# Nanobody design review: a DUF2513 protein interface

The target is a DUF2513 domain-containing protein from Limosilactobacillus equigenerosi.

Target sequence: MKLNPDCIRDLLLRVEETTDFTTSATPSNFRPLLDKYSGNEILYHLKQCEQSGLIEIKFTAGYSFIIRDLTPAGHNFLANIRQIDNWSKIKDRAKKVGSFSLDVLKSIAVDVITKKLN

Starting nanobody: QVQLVESGGGLVQAGGSLRLSCAASGFTLEYLVDHWYRQAPGKEREWVAAIMAEFGNFHYADSVKGRFTISRDNAKNTVYLQMNSLKPEDTAVYYCNVEGDYVIYGIKEYWGQGTQVTVSA

Predicted structure:
């Protein structure tokens, strides 16, 4: 499946909104995103976030899942992509380099944020 | 009270069809994973099919692919198993199973009491 960076950002925002010390996210917590993305697209991108170390997730029988939290790396990446102006710049640069991989998005996000601090 | 009740079993000739139902009460099936299992006399229980419909997840054992269809009706809070092209080896007690509430300490499972399906040669 082709990587969709907006799906990744929407998933991470939803994980932040729906998890807490005693509260995990489950499939029903992602109901608002089913208007934008198919269930298969959501599952695909959740797996990408897990493999990139951004979320703490367990997949269960039937490809259901429980998300405990964002990881510290997940919180850091989300902070860098939260603002829509920054996100637009990050996506534009990822498109120019020809990759929406999470490694590329993370690297570009750090660079965009570092330039704003300077 | 939480309950799963299977129905729709019976006797059918080979090549025939049956539709099993599993009605849930005391909880909502929406966003849960529903399974069908079966157990023939003297054999271990085997998995048949699974559904989490909201995410488009449908899975079947190889022995039933193309013949059985799992579905769910949220308005009736009921899971179905449509069984076509039935064979004598499909003879078993069919059980509904639901992976229920996702809680901090794990996942609750619920089982029905089963419904008998008999396929004559």
């Amino acid at each position: 499946m082709k990587l969709n960076p907006d799906c990744i950002r929407d998933l991470l925002l939803r994980v932040e909104e729906t998890t807490d010390f005693t509260t995990s996210a489950t499939p029903s917590n992602f109901r608002p995103l089913l208007d934008k993305y198919s269930g298969n697209e959501i599952l695909y991108h959740l797996k990408q976030c897990e493999q990139s170390g951004l979320i703490e997730i367990k997949f269960t029988a039937g490809y259901s899942f429980i998300i405990r939290d964002l990881t510290p790396a997940g919180h850091n990446f989300l902070a860098n992509i939260r603002q829509i102006d920054n996100w637009s710049k990050i996506k534009d640069r990822a498109k120019k380099v020809g990759s929406f991989s999470l490694d590329v998005l993370k690297s570009i996000a750090v660079d965009v944020i570092t330039k704003k601090l300077n | 009270q939480v309950q799963l009740v299977e129905s729709g079993g019976g006797l059918v000739q080979a090549g025939g069809s049956l539709r099993l139902s599993c009605a849930a009460s005391g909880f909502t099936l929406e966003y849960l994973v529903d399974h069908w299992y079966r157990q023939a006399p003297g054999k271990e229980r085997e998995w048949v099919a699974a559904i989490m419909a909201e995410f488009g997840n449908f899975h079947y054992a190889d022995s039933v692919k193309g013949r059985f269809t799992i579905s769910r009706d949220n308005a009736k809070n009921t899971v179905y198993l449509q069984m076509n092209s039935l064979k004598p080896e499909d003879t078993a007690v069919y059980y509904c199973n639901v992976e229920g509430d996702y809680v901090i300490y794990g996942i609750k499972e619920y089982w029905g009491q089963g419904t008998q399906v008999t396929v004559s040669a």

All structures and binding effects here are computed estimates, and none has been checked by experiment. The starting design has no reliably modelled position on the target. Each design alters the best one so far, called the working design, within its binding loops CDR1, CDR2 and CDR3. Numbering is sequential along each chain, not by an antibody scheme, and residues are the nanobody's unless assigned to the target.

## The three binding loops

Changing tyrosine 31 to lysine, glutamate 54 to glutamine and asparagine 57 to lysine weakens predicted binding. CDR1 and CDR2 become more positive, but without a dependable pose before or after, contacts cannot explain the result.

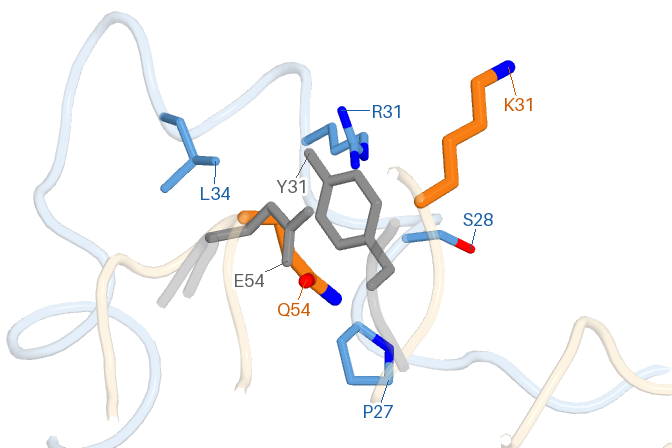
Tyrosine 31 to lysine and glutamate 54 to glutamine, with old side chains gray, new ones orange, and target Pro27, Ser28, Arg31 and Leu34 blue. Each close-up shows one of several predicted models, with close polar atoms joined by dashes; the description keeps to bonds found in a majority of the models.

Changing phenylalanine 55 to serine, tyrosine 102 to valine and isoleucine 104 to leucine is predicted to destabilize the complex. Losing two aromatic rings may remove useful nonpolar surface, though placement remains uncertain.

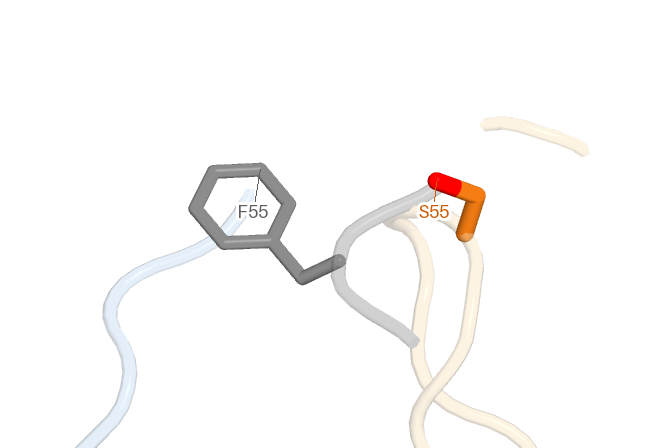
Phenylalanine 55 to serine, with the old binder overlaid on the new pose.

With tyrosine 31 to glutamine and valine 33 to isoleucine, the design is inferior by the score. This CDR1 variant also lacks a trustworthy pose, and the starting sequence stays.

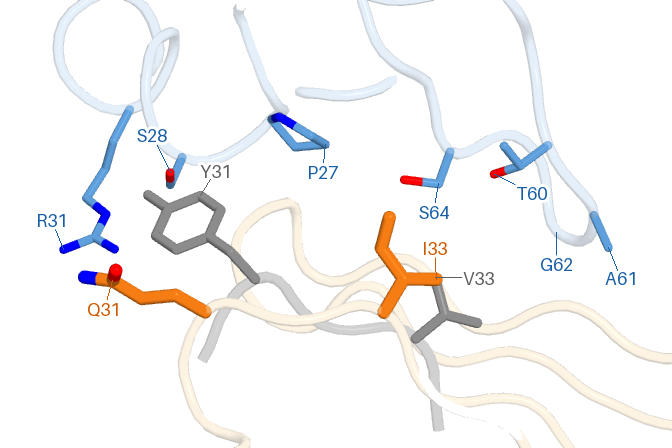
Valine 33 to isoleucine and tyrosine 31 to glutamine, near target Pro27, Ser28 and Ser64.

Changing asparagine 57 to threonine, aspartate 101 to phenylalanine and valine 103 to arginine makes predicted binding far stronger, and a well-defined pose appears. Thr57 in CDR2 rests against target helix residues Gly39, Asn40 and Leu43. Phe101 in CDR3 covers target Thr26 and Ile66, while Arg103 makes no lasting contact. A ring plausibly suits that largely nonpolar patch better than a carboxylate, but no single change can be credited. All three enter the working design.

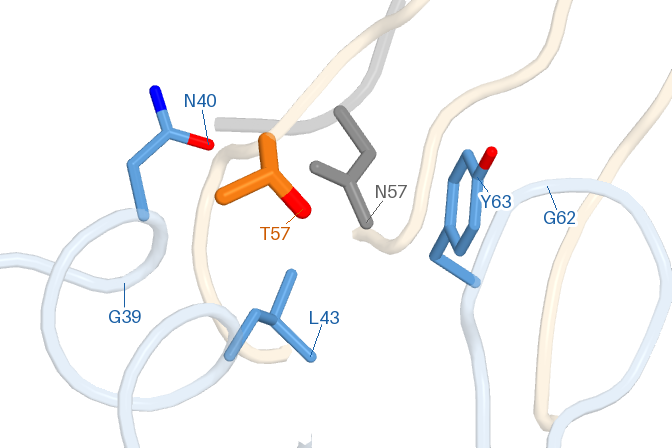
Asparagine 57 to threonine, beside target Gly39, Asn40 and Leu43.

## CDR2 and the target helices

Changing glutamate 54 to lysine and threonine 57 to tyrosine greatly weakens the modelled interaction, and the pose becomes uncertain. Glu54 had lain against target Pro27 and Ser28, forming a salt bridge with target Arg31. Lysine could repel that arginine, and tyrosine may be too bulky for threonine's place against the helix.

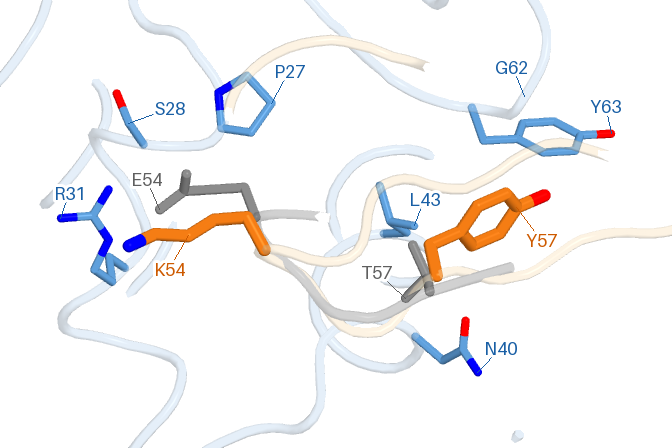
Threonine 57 to tyrosine and glutamate 54 to lysine, overlaid on the earlier pose near target Arg31, Asn40 and Leu43.

A design combining glutamate 30 to aspartate, methionine 52 to isoleucine and glutamate 54 to aspartate is predicted to bind much more weakly, and cannot be placed reliably. In the working design, Glu30 hydrogen-bonds to target Thr26 and Ser28, and Met52 meets target Pro27, Leu43 and Ser64. Shorter acids and a branched replacement for flexible methionine may fit this surface poorly.

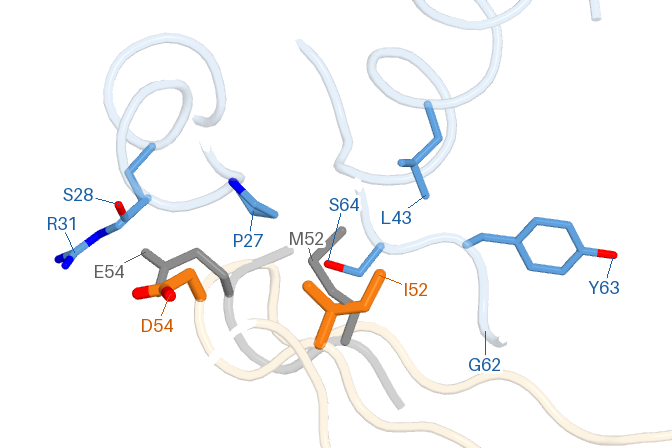
Methionine 52 to isoleucine and glutamate 54 to aspartate, with target Pro27, Arg31, Leu43 and Ser64.

## CDR3 and CDR1 around target Thr26 and the strands

Changing glycine 100 to leucine and glutamate 109 to asparagine is predicted to stabilize the complex, and both are carried forward. Neither position holds a target contact before or after. An effect on CDR3 shape or charge is possible, but the contacts offer no explanation.

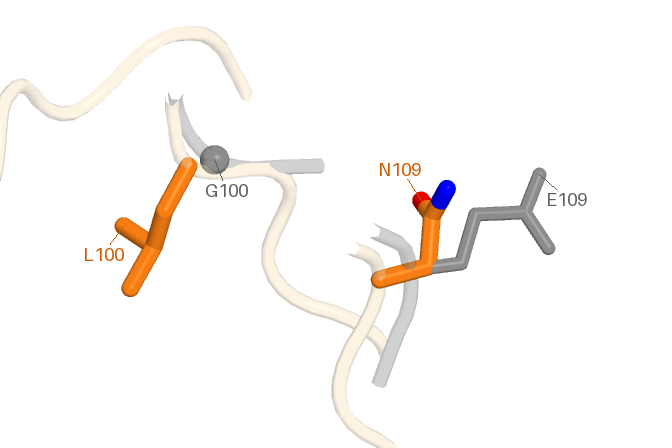
Glycine 100 to leucine and glutamate 109 to asparagine.

With glutamate 30 to aspartate and tyrosine 105 to glycine, predicted binding is weaker. Asp30 only grazes target Ser28 and lacks glutamate's hydrogen bonds, perhaps through insufficient reach. Leu32 also loses its hold on target Thr26, Ser64 and Ile66, although other contacts form. Neither Tyr105 nor its replacement steadily touches the target here.

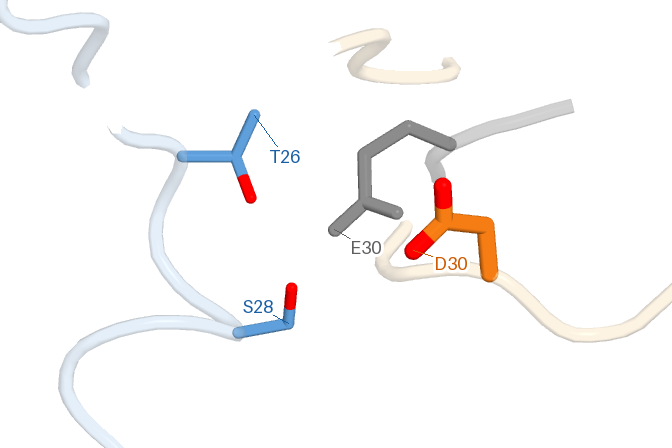
Glutamate 30 to aspartate, beside target Thr26 and Ser28.

Changing isoleucine 107 to valine strengthens the modelled interaction and updates the working design. Isoleucine sat against target strand residues Lys58 and Ile66, whereas valine only brushes target Thr60 and Ile66. Meanwhile, Tyr105 gains a hydrogen bond to the backbone of target Lys58. The smaller side chain may let the neighbouring part of the loop settle against the strand.

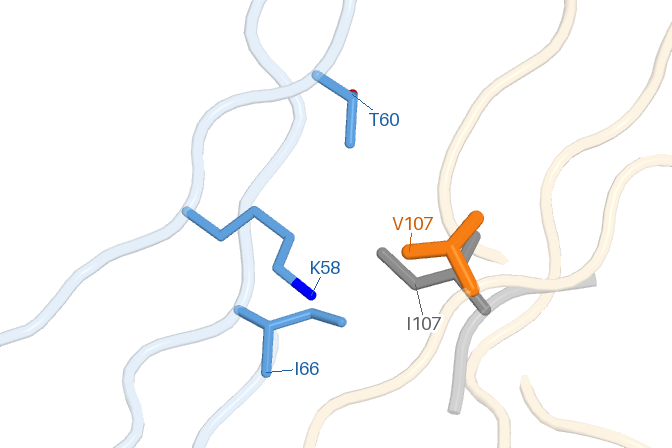
Isoleucine 107 to valine, with target Lys58, Thr60 and Ile66.

Tyrosine 31 to serine, made alone, gives a design predicted to bind more weakly. Neither residue consistently engages the target, but adjacent Glu30 loses its hydrogen bonds to target Thr26 and Ser28. Tyrosine may therefore help position CDR1.

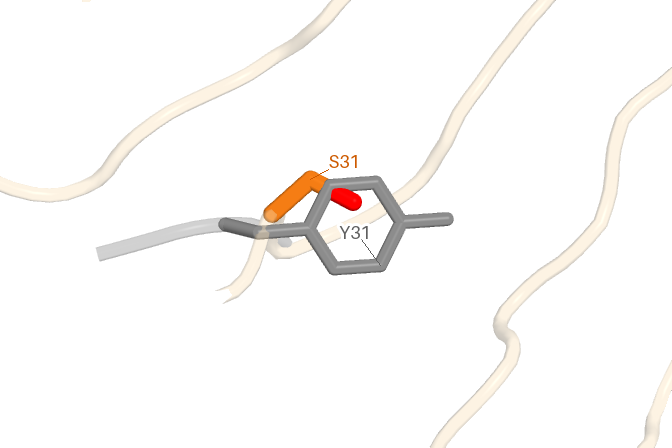
Tyrosine 31 to serine.

Changing leucine 32 to glutamate, histidine 35 to valine and phenylalanine 101 to leucine leaves predicted binding about the same. Position 32 gives up contact with target Thr26 and Ile66 and a backbone hydrogen bond to target Ser64. Val35 scarcely reaches target Ala61, where histidine rested, and Glu30 disengages.

Leu101 keeps target Ile66 but trades target Ser24 and Thr26 for Ser64 and Phe65. New hydrogen bonds from Trp47 and Glu99 to the target backbone at Ala61 and Gly62 may offset the losses. The changes are not kept.

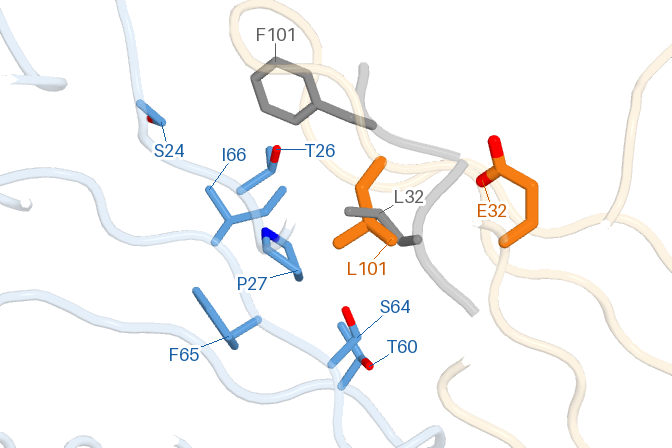
Phenylalanine 101 to leucine and leucine 32 to glutamate, near target Thr26, Ser64, Phe65 and Ile66.

Pairing tyrosine 31 to serine with tyrosine 105 to glycine is predicted to destabilize the complex. Tyr105 had lain along target Lys58, Ile66 and Arg68, with backbone hydrogen bonding to that lysine. Glycine keeps none of this, plausibly because it lacks the ring and loosens the loop. Ser31 gains hydrogen bonds to target Thr26 and Ser28, but Glu30 and Leu32 lose contacts there.

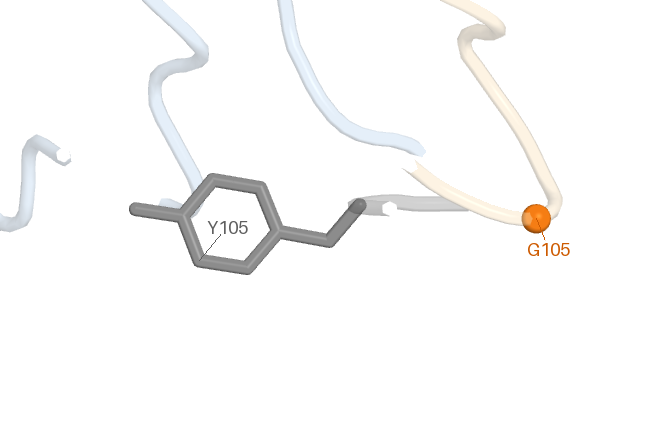
Tyrosine 105 to glycine, with the old binder overlaid on the new pose.

## The loops facing target Ser24 to Arg31

Changing alanine 53 to valine and glutamate 54 to aspartate makes predicted binding far weaker. Asp54 retains the salt bridge to target Arg31, and position 53 has no persistent contact either way. Leu32 loses its backbone hydrogen bond to target Ser64, while Met52 gains contact with target Leu43. The loops may shift, but these differences hardly explain so large a decline.

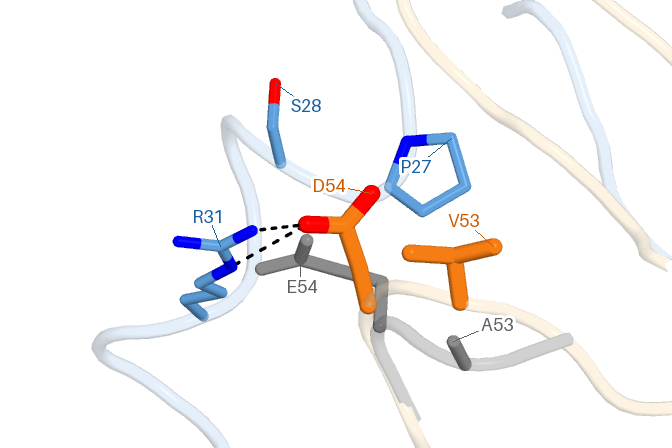
Glutamate 54 to aspartate and alanine 53 to valine, with target Pro27, Ser28 and Arg31.

Glutamate 30 to aspartate, on its own, is predicted to destabilize the complex greatly. The hydrogen bonds to target Thr26 and Ser28 disappear, and in CDR3, Ile104 loses target Thr22 and Arg68 along with its backbone hydrogen bond to target Ser24. Since charge is unchanged, glutamate's extra methylene probably supplies the reach that helps seat the nanobody.

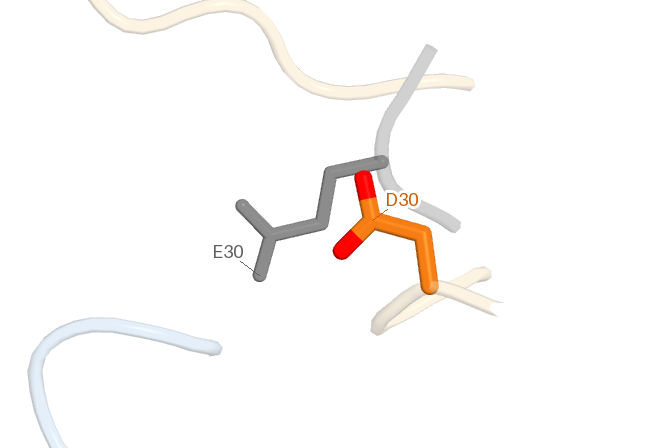
Glutamate 30 to aspartate, with the old binder overlaid on the new pose.

With valine 33 to proline and phenylalanine 101 to tyrosine, the design is far inferior by the score. Pro33 still touches target Ser64. Tyr101 hydrogen-bonds to that serine and meets target Thr26 and Pro27, but leaves target Ser24 and Ile66, and Glu30 detaches. Either the added hydroxyl redirecting the ring or proline constraining CDR1 could be responsible.

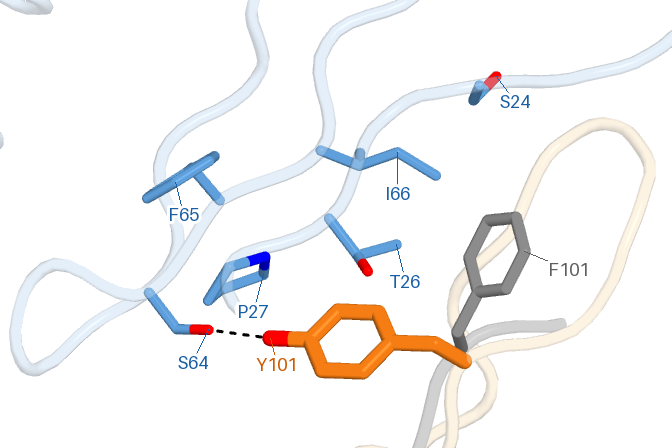
Phenylalanine 101 to tyrosine, among target Ser24, Thr26, Pro27, Ser64 and Ile66.

Changing leucine 32 to arginine, methionine 52 to serine and glycine 106 to tyrosine makes the modelled interaction much weaker, leaving no dependable pose. Arginine brings charge where leucine met target Thr26 and Ile66, and serine may be too small to cover target Pro27 and Ser64. Tyrosine could crowd target Lys58 and Ile66, which glycine only skimmed.

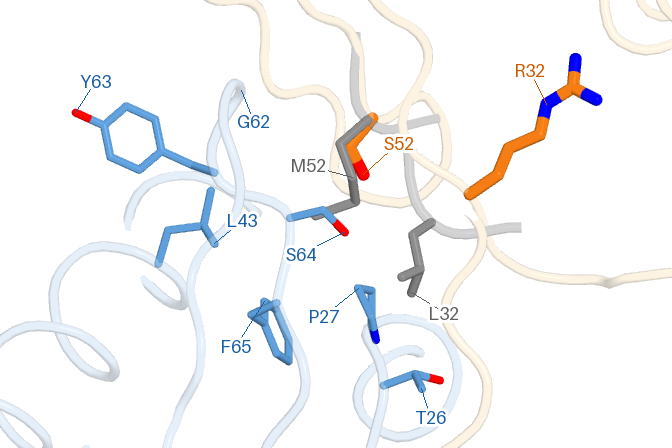
Leucine 32 to arginine and methionine 52 to serine, overlaid on the earlier pose near target Thr26, Pro27 and Ser64.

Combining tyrosine 31 to serine, glutamate 54 to aspartate and glycine 106 to threonine sharply weakens predicted binding. Asp54 preserves the salt bridge, and Thr106 only brushes target Ile66. Thr57 loses target Leu43, while Leu32 and Val107 gain contacts. The size of the loss is not evident from these contacts, though serine 31 was already unfavorable alone.

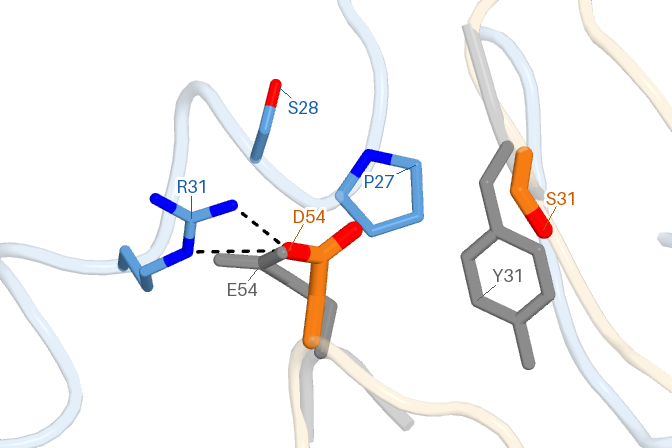
Glutamate 54 to aspartate and tyrosine 31 to serine, with target Pro27, Ser28 and Arg31.

## The whole interface

The best design carries asparagine 57 to threonine, glycine 100 to leucine, aspartate 101 to phenylalanine, valine 103 to arginine, isoleucine 107 to valine and glutamate 109 to asparagine. It is predicted to bind far more tightly than the start, with a confidently modelled interface.

Final sequence: QVQLVESGGGLVQAGGSLRLSCAASGFTLEYLVDHWYRQAPGKEREWVAAIMAEFGTFHYADSVKGRFTISRDNAKNTVYLQMNSLKPEDTAVYYCNVELFYRIYGVKNYWGQGTQVTVSA

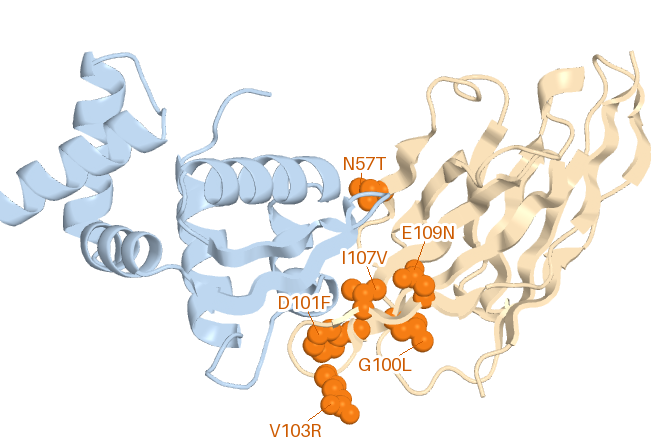
The final complex, with the target pale blue, the binder pale orange and side chains that differ from the start as orange spheres.

On the target's helical side, the predictions favor a largely nonpolar CDR2 surface. Phe55 nestles among target Pro27, Phe30, Leu34, Gly39, Ile42, Leu43 and Phe65, flanked by flexible Met52 and compact Thr57, while Glu54 pairs with target Arg31. Around target Thr26 and Ile66, they favor hydrophobic Leu32 and Phe101, with Glu30 long enough to hydrogen-bond to target Thr26 and Ser28. One rearranged design did about as well without that pattern.

Along the target strands, the predictions favor Ile104 and Tyr105, which combine bulky side chains with backbone hydrogen bonds, and the smaller valine at 107. They also support keeping Tyr31 and the Leu100 and Asn109 pair, despite their lack of steady contacts. The clearest changes to avoid are aspartate at 30 and serine at 31, each tested alone. Replacing Glu54, even with aspartate, replacing Met52, removing the ring at 105, enlarging Gly106, or introducing Pro33 or Tyr101 also accompanies weaker predicted binding, though these were only tried alongside other changes.